Student: How does a nanobody grip a helical surface crowded with arginines and glutamates? The target is a bacterial LysR family transcriptional regulator.

Target: MARPPVTMADASQHLRPQIRILFGSATTLGPGKARVLETIAETGSISATARELGMSYRRCWMLVDSLNRCFCEPVITTATGGANGGGAALTGFGREIIRRYRDIEVKAAHSVRSDIDALCALMTAPED

Starting nanobody: EVQLVESGGGLVQAGGSLRLSCVASGIKLRRSTMAWYRQPPGNERDWVATISGGLKFYADSVKGRFTVSRDNAKNTLYLQMNSLEPEDTATYYCWDYEYLIWGQGTLVTVSS

In silico complex, binder last:
Amino acid sequence: MARPPVTMADASQHLRPQIRILFGSATTLGPGKARVLETIAETGSISATARELGMSYRRCWMLVDSLNRCFCEPVITTATGGANGGGAALTGFGREIIRRYRDIEVKAAHSVRSDIDALCALMTAPED
Amino acid sequence: EVQLVESGGGLVQAGGSLRLSCVASGIKLRRSTMAWYRQPPGNERDWVATISGGLKFYADSVKGRFTVSRDNAKNTLYLQMNSLEPEDTATYYCWDYEYLIWGQGTLVTVSS
Repeated sequence: MARPPVTMADASQHLRPQIRILFGSATTLGPGKARVLETIAETGSISATARELGMSYRRCWMLVDSLNRCFCEPVITTATGGANGGGAALTGFGREIIRRYRDIEVKAAHSVRSDIDALCALMTAPED
Repeated sequence: EVQLVESGGGLVQAGGSLRLSCVASGIKLRRSTMAWYRQPPGNERDWVATISGGLKFYADSVKGRFTVSRDNAKNTLYLQMNSLEPEDTATYYCWDYEYLIWGQGTLVTVSS
């Protein structure tokens, strides 16, 4: 027995594209890394960012290191000074990277909104 | 249901100021990426400003004159517009990326 299609109200609340930028197979910038950068901007700390995002300090540090190696300039600076991982801040370049990434997301989602709505009319609600 | 409602538009003389509001219902704004767009008469929507986390970004044409902000307690996004110019005349829309929704828009007219 076929399940009923998702309603338009459900579509507007549940479906959005996720955008991941790849350079070959090794380099990504996506929702997770963008959230790490934004949270560092708010907290000023890799340790606090890891706690807020529910990940280990090591995992968060590895994401930061990966981001700093993906671009021609560092996106995050760190400073030694505290027992809890020191300070961290976005560089001016890092702020520009996030601006560009979020702009890509907004433009992409806007350009495909009607297509997502059409696809949603053919879907059933996910179980969880 | 998720809705965005803009307000605060109106007629203002050049050099003046307005503060636009976008009240959200059905969602919490704290972590959303949100933006202001504007649509000048007879033209397409242009990006104005984005707030994402604690970061704020502006189009070159409005940098230094406009400030985007968010009051999480009131679940409201703001756009403070200072030193308005006739070229700022447009319908202003707020946009929420997570839910892919626009508000209905609020008209700003700047007279010379």

Tutor: Such side chains offer charged tips for salt bridges and hydrogen bonds, and carbon stems for nonpolar contact, but burying a charge without a partner is costly. All structures and binding effects here are computed, not measured, and may be mistaken. Numbering runs sequentially along each chain, with no antibody scheme.

Student: Is binding better after G53L, in CDR2?

Tutor: Better, yes, by prediction. The starting design has no reliable placement, whereas the binder's new Leu53 rests against target Arg35 and Glu38. Leucine probably gives their stems a nonpolar surface that glycine cannot. This mutant becomes the best design so far.

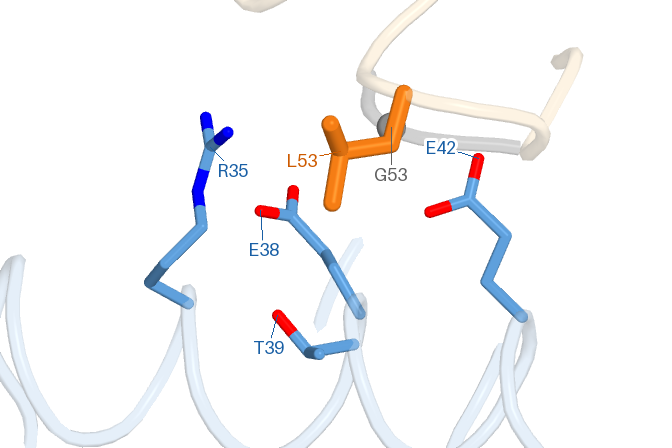
G53L near target Arg35, Glu38, Thr39 and Glu42, with the old residue gray, the new orange and the target's residues blue. Dashes in these pictures mark polar contacts in a single prediction; a bond that most other predictions lack is treated as absent in the text.

Student: Do Y97T, Y99V and L100W, in CDR3, make it a better binder?

Tutor: Yes, they are predicted to, and all are kept. Like the leucine, binder Trp100 touches target Arg16 and Pro17 and forms a backbone hydrogen bond to Arg113, but it also covers Ala109, Val112, Arg113 and Ile116. Binder Thr97 and Val99 only graze the target, giving up the tyrosines' contacts, including a hydrogen bond to target Pro17. Binder Thr33 gains one to target Arg102. The broad indole is a plausible cause, though it isn't tested alone.

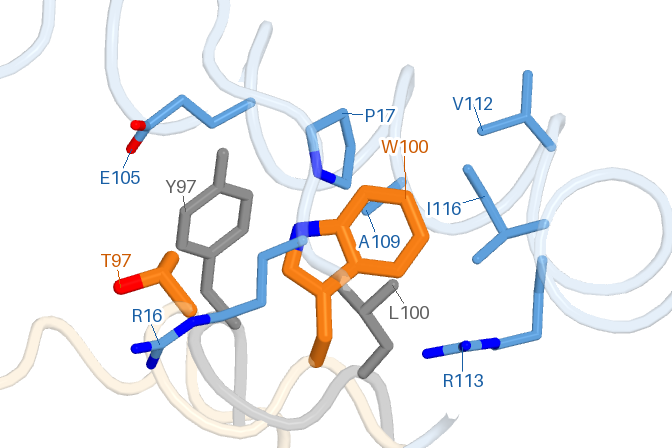
L100W and Y97T with target Arg16, Pro17, Glu105, Ala109, Val112, Arg113 and Ile116.

Student: Give a verdict on T33N, G54L and F57A: tighter, looser or the same?

Tutor: Far looser in the prediction, with no dependable placement. In the best design so far, CDR1's Thr33 hydrogen-bonds to target Arg102, CDR2's Gly54 skims target Glu42, and its Phe57 lies against target Arg95, Ile98 and Arg99. Losing that ring could be costly, as could crowding the glycine's position, but the effects can't be separated.

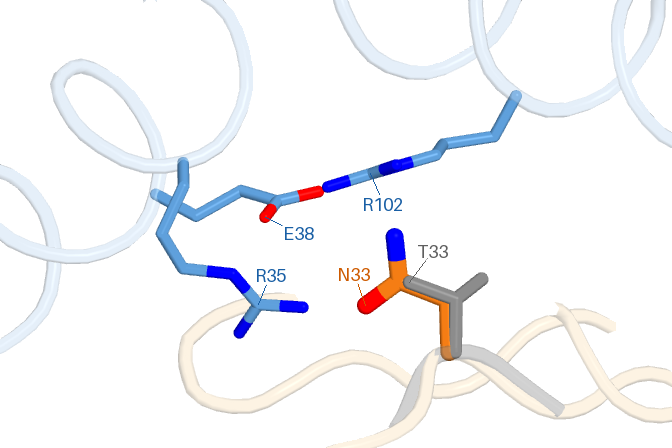
T33N, laid onto the earlier design's pose, with target Arg35, Glu38 and Arg102.

Student: What do E98Y and V99D do to affinity?

Tutor: They leave predicted affinity about where it is, and aren't kept. Binder Tyr98 trades a backbone hydrogen bond to target Arg16 for packing against it, while binder Trp100 loses that arginine. Binder Asp99, like the valine, just brushes target Ser12. Gains and losses may cancel.

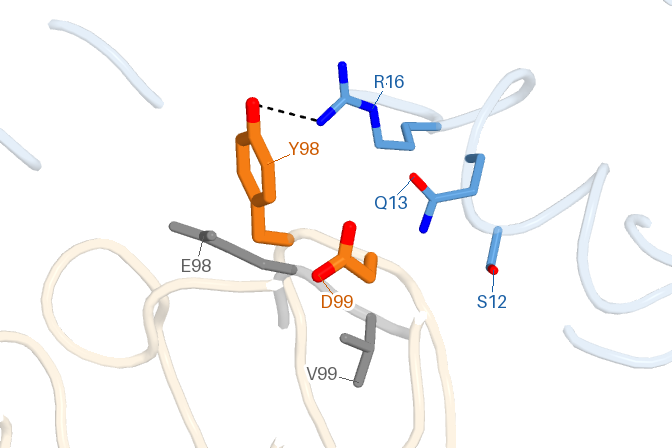
E98Y and V99D with target Ser12, Gln13 and Arg16.

Student: Say what R31F, in CDR1, does to the interaction.

Tutor: It loosens the modelled interaction. Binder Phe31 keeps the backbone hydrogen bond to target Arg35 but loses the salt bridge to target Glu52. That bridge seems to outweigh any repulsion between binder Arg31 and target Arg35, so the arginine stays.

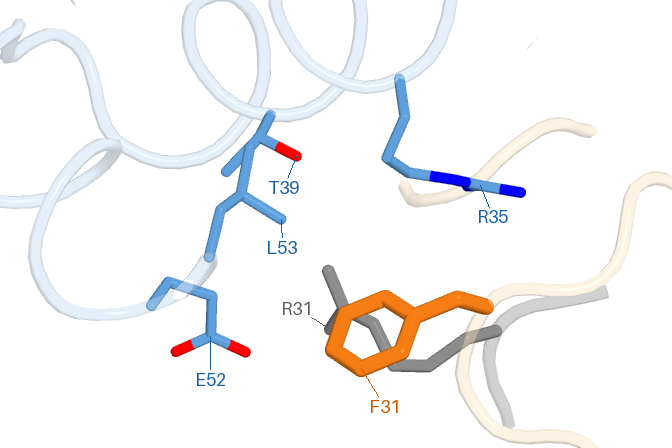
R31F with target Arg35, Thr39, Glu52 and Leu53.

Student: Do L53N, W100V and I101D weaken binding?

Tutor: Yes, greatly, by prediction, and the mutant finds no convincing position. It gives up binder Leu53, against target Arg35, Glu38 and Thr39, and Trp100's broad cover, while putting a charge where binder Ile101 grazes target Arg113. Stripping nonpolar surface from two loops at once is a likely explanation.

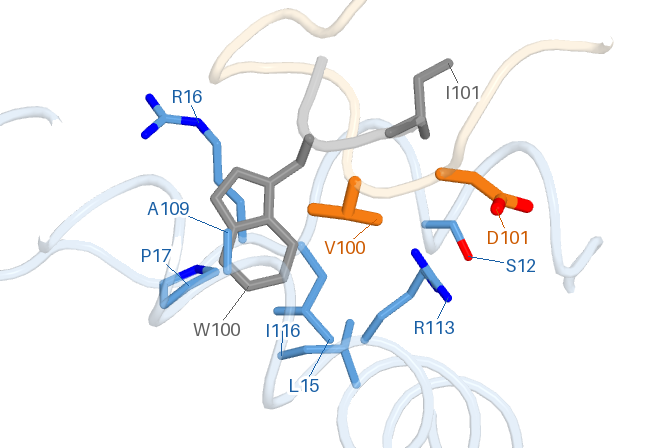
W100V and I101D with target Ser12, Leu15, Arg16, Pro17, Ala109, Arg113 and Ile116.

Student: Is binding better after S52D and E98S?

Tutor: No, it's predicted to be much worse, with no trustworthy placement. CDR2's Ser52 hydrogen-bonds to target Glu38, and an aspartate there would probably repel that partner. Binder Glu98's backbone bond to target Arg16 might survive as serine, though this substitution can't be cleared.

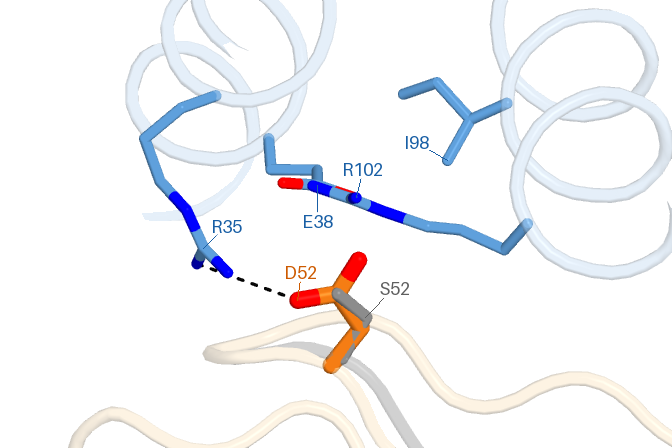
S52D with target Arg35, Glu38, Ile98 and Arg102.

Student: Do T33A, L53N and F57L make a better binder?

Tutor: No, a worse one in the model. Binder Ala33 loses the hydrogen bond to target Arg102, and binder Leu57 keeps target Arg95 and Arg99 but misses Ile98. Binder Asn53 hydrogen-bonds to target Thr39 and meets Glu42, abandoning Arg35 and Glu38. The new bond apparently can't cover the combined losses. Still, this mutant docks, so Asn53 doesn't always abolish the pose.

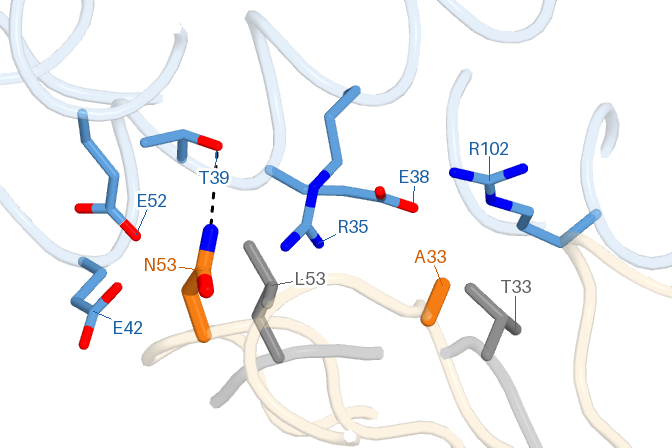
L53N and T33A with target Arg35, Glu38, Thr39, Glu42, Glu52 and Arg102.

Student: And the verdict on L53G with W100Y?

Tutor: Looser, as computed. Binder Gly53 merely skims target Glu42, and neighboring binder Leu55 loses target Glu38 and Ile98. Binder Tyr100 gains a hydrogen bond to target Glu105 but no longer covers Val112, Arg113 or Ile116, and the backbone bond to Arg113 goes. Either smaller side chain could be responsible.

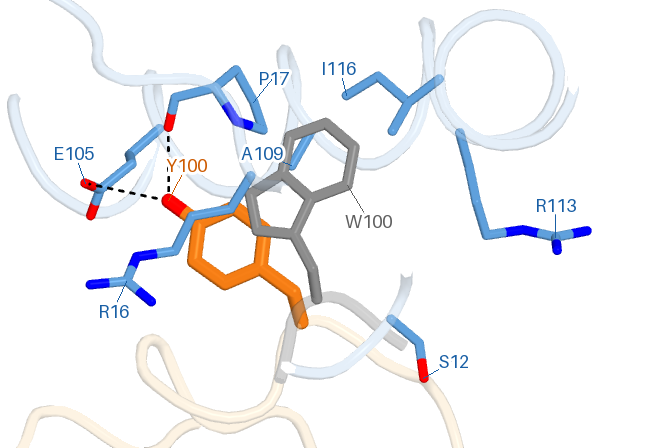
W100Y with target Ser12, Arg16, Pro17, Glu105, Ala109, Arg113 and Ile116.

Student: What does L53G with E98Y do to affinity?

Tutor: It reduces the expected affinity. Binder Tyr98 lies against target Arg16 and hydrogen-bonds to it, but Gly53 again forfeits the leucine's contacts. Binder Arg31 also loses its bridge to target Glu52, and binder Lys56 its backbone bond to target Arg95. Since E98Y appears in an earlier neutral mutant, the missing leucine is the likelier cause.

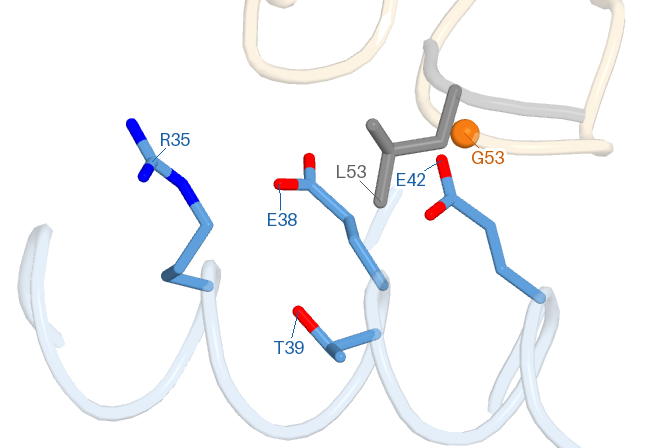
L53G with target Arg35, Glu38, Thr39 and Glu42.

Student: Say what S32D, S52G and V99G do to the interaction.

Tutor: They loosen it sharply in the prediction, leaving no credible pose. Binder Ser32 only grazes target Arg35, and binder Val99 target Ser12 and Arg16. The clearest loss is binder Ser52's hydroxyl, the partner of target Glu38, though the added charge or flexibility may contribute.

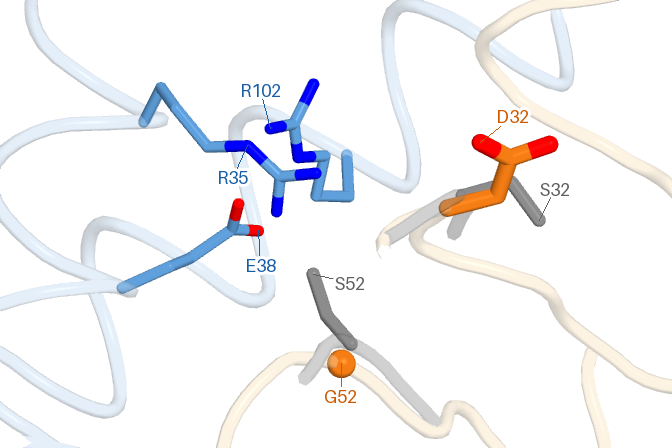
S52G and S32D with target Arg35, Glu38 and Arg102.

Student: Do R31L and S32L weaken binding?

Tutor: Yes, they're predicted to. Binder Leu31 keeps the backbone bond to target Arg35 but cannot bridge to Glu52, echoing the phenylalanine, and binder Leu32 touches Arg35 as lightly as serine does. Binder Glu98 gains a salt bridge to that arginine, apparently too little to compensate, while binder Leu53 slips off it.

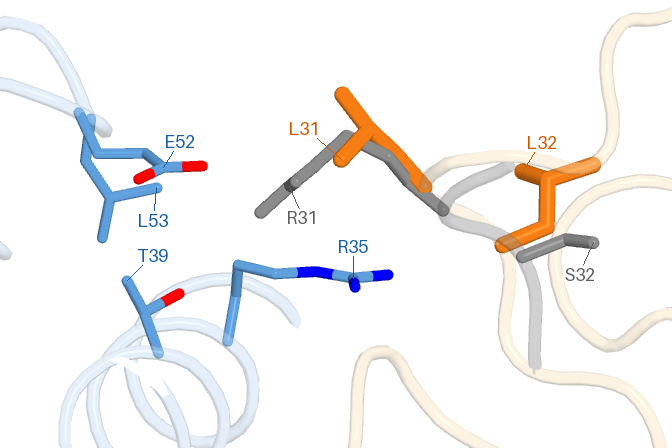
R31L and S32L with target Arg35, Thr39, Glu52 and Leu53.

Student: Is binding better after S32Y and L53K?

Tutor: No, far worse by prediction, with no reliable placement. Lysine might seem suited to target Glu38, but binder Leu53 also rests on target Arg35, which could repel it. A tyrosine replacing binder Ser32 might crowd that same arginine. Neither explanation is isolated.

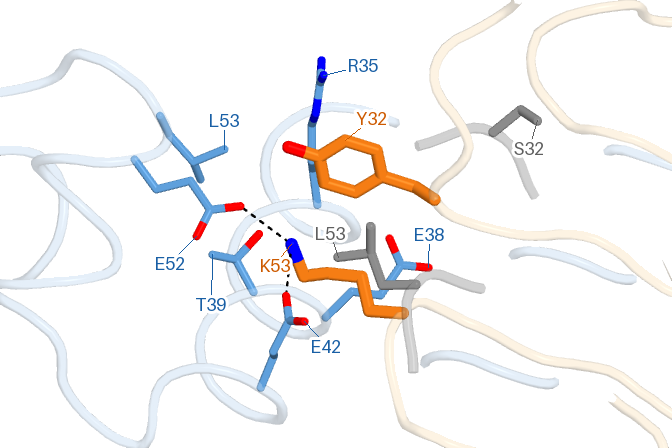
L53K and S32Y with target Arg35, Glu38, Thr39, Glu42, Glu52 and Leu53.

Student: Do S52T and V99G make a better binder?

Tutor: Yes, they do in the model, and this becomes the best design so far. Binder Thr52 keeps the hydrogen bond to target Glu38 and adds packing against it, presumably through its methyl group. Binder Gly99 still brushes target Ser12, so little is lost there. Elsewhere, binder Arg45 reaches target His110 and binder Trp100 leaves target Val112. Threonine is the easier contribution to explain, but glycine may help too.

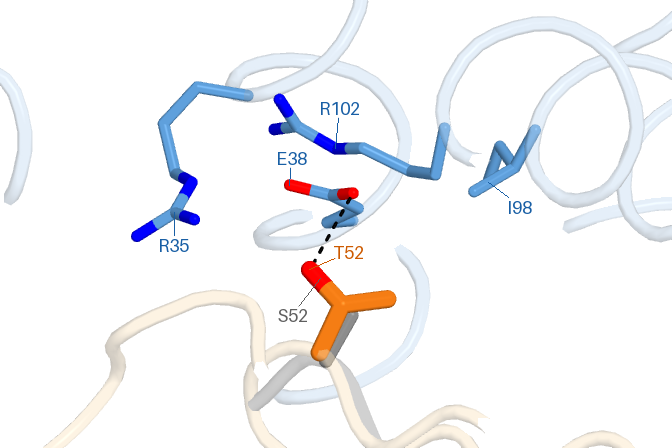
S52T with target Arg35, Glu38, Ile98 and Arg102.

Student: Your verdict on W95F and E98F, in CDR3?

Tutor: Tighter, as predicted, and both are carried forward. Where glutamate now only grazes target Arg16, binder Phe98 lies against Arg16 and Arg102, and aromatic faces generally suit arginines. Binder Phe95 gives up the tryptophan's contacts with target Val106 and Ala109. The pose also shifts: binder Arg30 takes over salt bridges to target Glu42 and Glu52 from Arg31, and binder Tyr37 loses its hydrogen bond to target Asp103. Since Tyr98 brought no evident gain, a ring alone may not be the explanation.

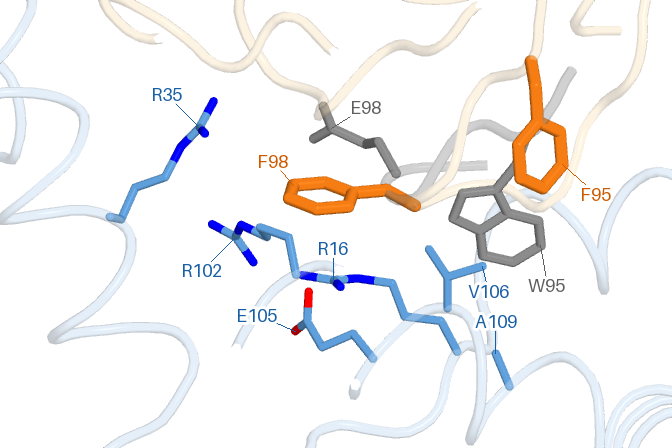
E98F and W95F with target Arg16, Arg35, Arg102, Glu105, Val106 and Ala109.

Student: What do K28T, R31Y and T97G do to affinity?

Tutor: They greatly reduce predicted affinity. Binder position 28 has no lasting contact either way, and binder Tyr31 keeps the backbone bond to target Arg35. Binder Gly97 loses most of threonine's contact with target Val106, which binder Phe95 picks up. Arg31 has no salt bridge to lose in this pose, and these modest changes don't explain so large a drop.

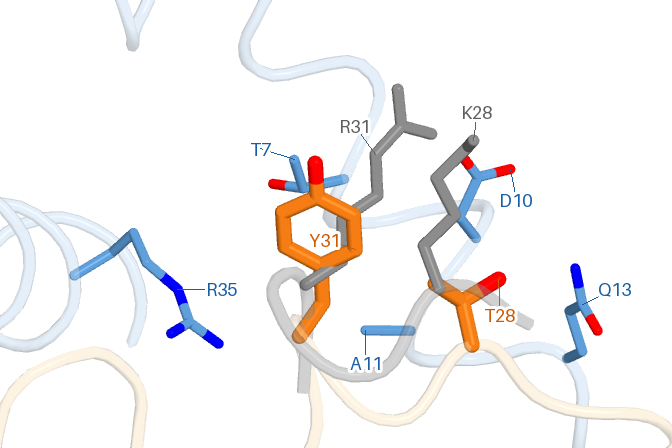
R31Y and K28T with target Thr7, Asp10, Ala11, Gln13 and Arg35.

Student: Say what K28T alone does to the interaction.

Tutor: Nothing notable; the predicted interaction holds, and the substitution isn't kept. Neither lysine nor threonine at this CDR1 position steadily touches the target. That points to R31Y, T97G or both for the previous loss.

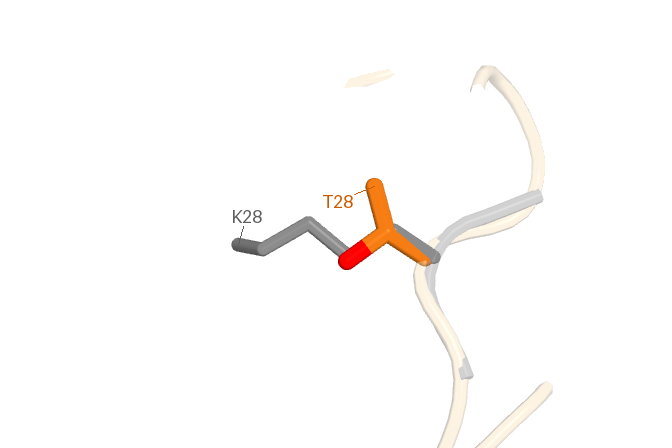
K28T, with no target residue close enough to be drawn.

Student: Which design is best overall?

Tutor: The one carrying S52T, G53L, W95F, Y97T, E98F, Y99G and L100W. It is predicted to bind far better than the start, though confidence in its interface is only moderate.

Final design: EVQLVESGGGLVQAGGSLRLSCVASGIKLRRSTMAWYRQPPGNERDWVATITLGLKFYADSVKGRFTVSRDNAKNTLYLQMNSLEPEDTATYYCFDTFGWIWGQGTLVTVSS

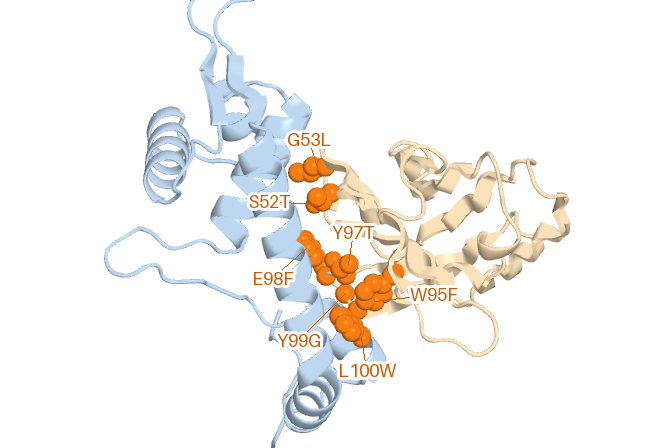
The whole final complex, with the target pale blue, the binder pale orange and side chains that differ from the start as orange spheres.

Student: So what does this target want from a binder?

Tutor: The predictions favor nonpolar surface against its long charged side chains, with a few well-placed polar partners. In CDR2, that means a small hydroxyl-bearing residue, Thr52, bonding to target Arg35 and Glu38, and Leu53 against those residues and Thr39. Binder Leu55, never varied, covers target Glu38, Ala41, Leu90, Arg95 and Ile98, while binder Phe57 lies on target Arg95, Ile98 and Arg99.

In CDR3 they favor Thr97 against target Val106, Phe98 against target Arg16 and Arg102, and a large ring, Trp100, which ends up over target Val106, Ala109, His110 and Arg113. In CDR1 they favor arginines, with Arg30 bridging to target Glu42 and Glu52, and both Arg30 and Arg31 making backbone bonds to target Arg35. Binder positions 28 and 99 seem more tolerant.

They disfavor replacing binder Arg31, removing the hydroxyl at 52, putting glycine or a polar residue at 53, and shrinking 57 or 100, although most of those warnings rest on mutants with several substitutions.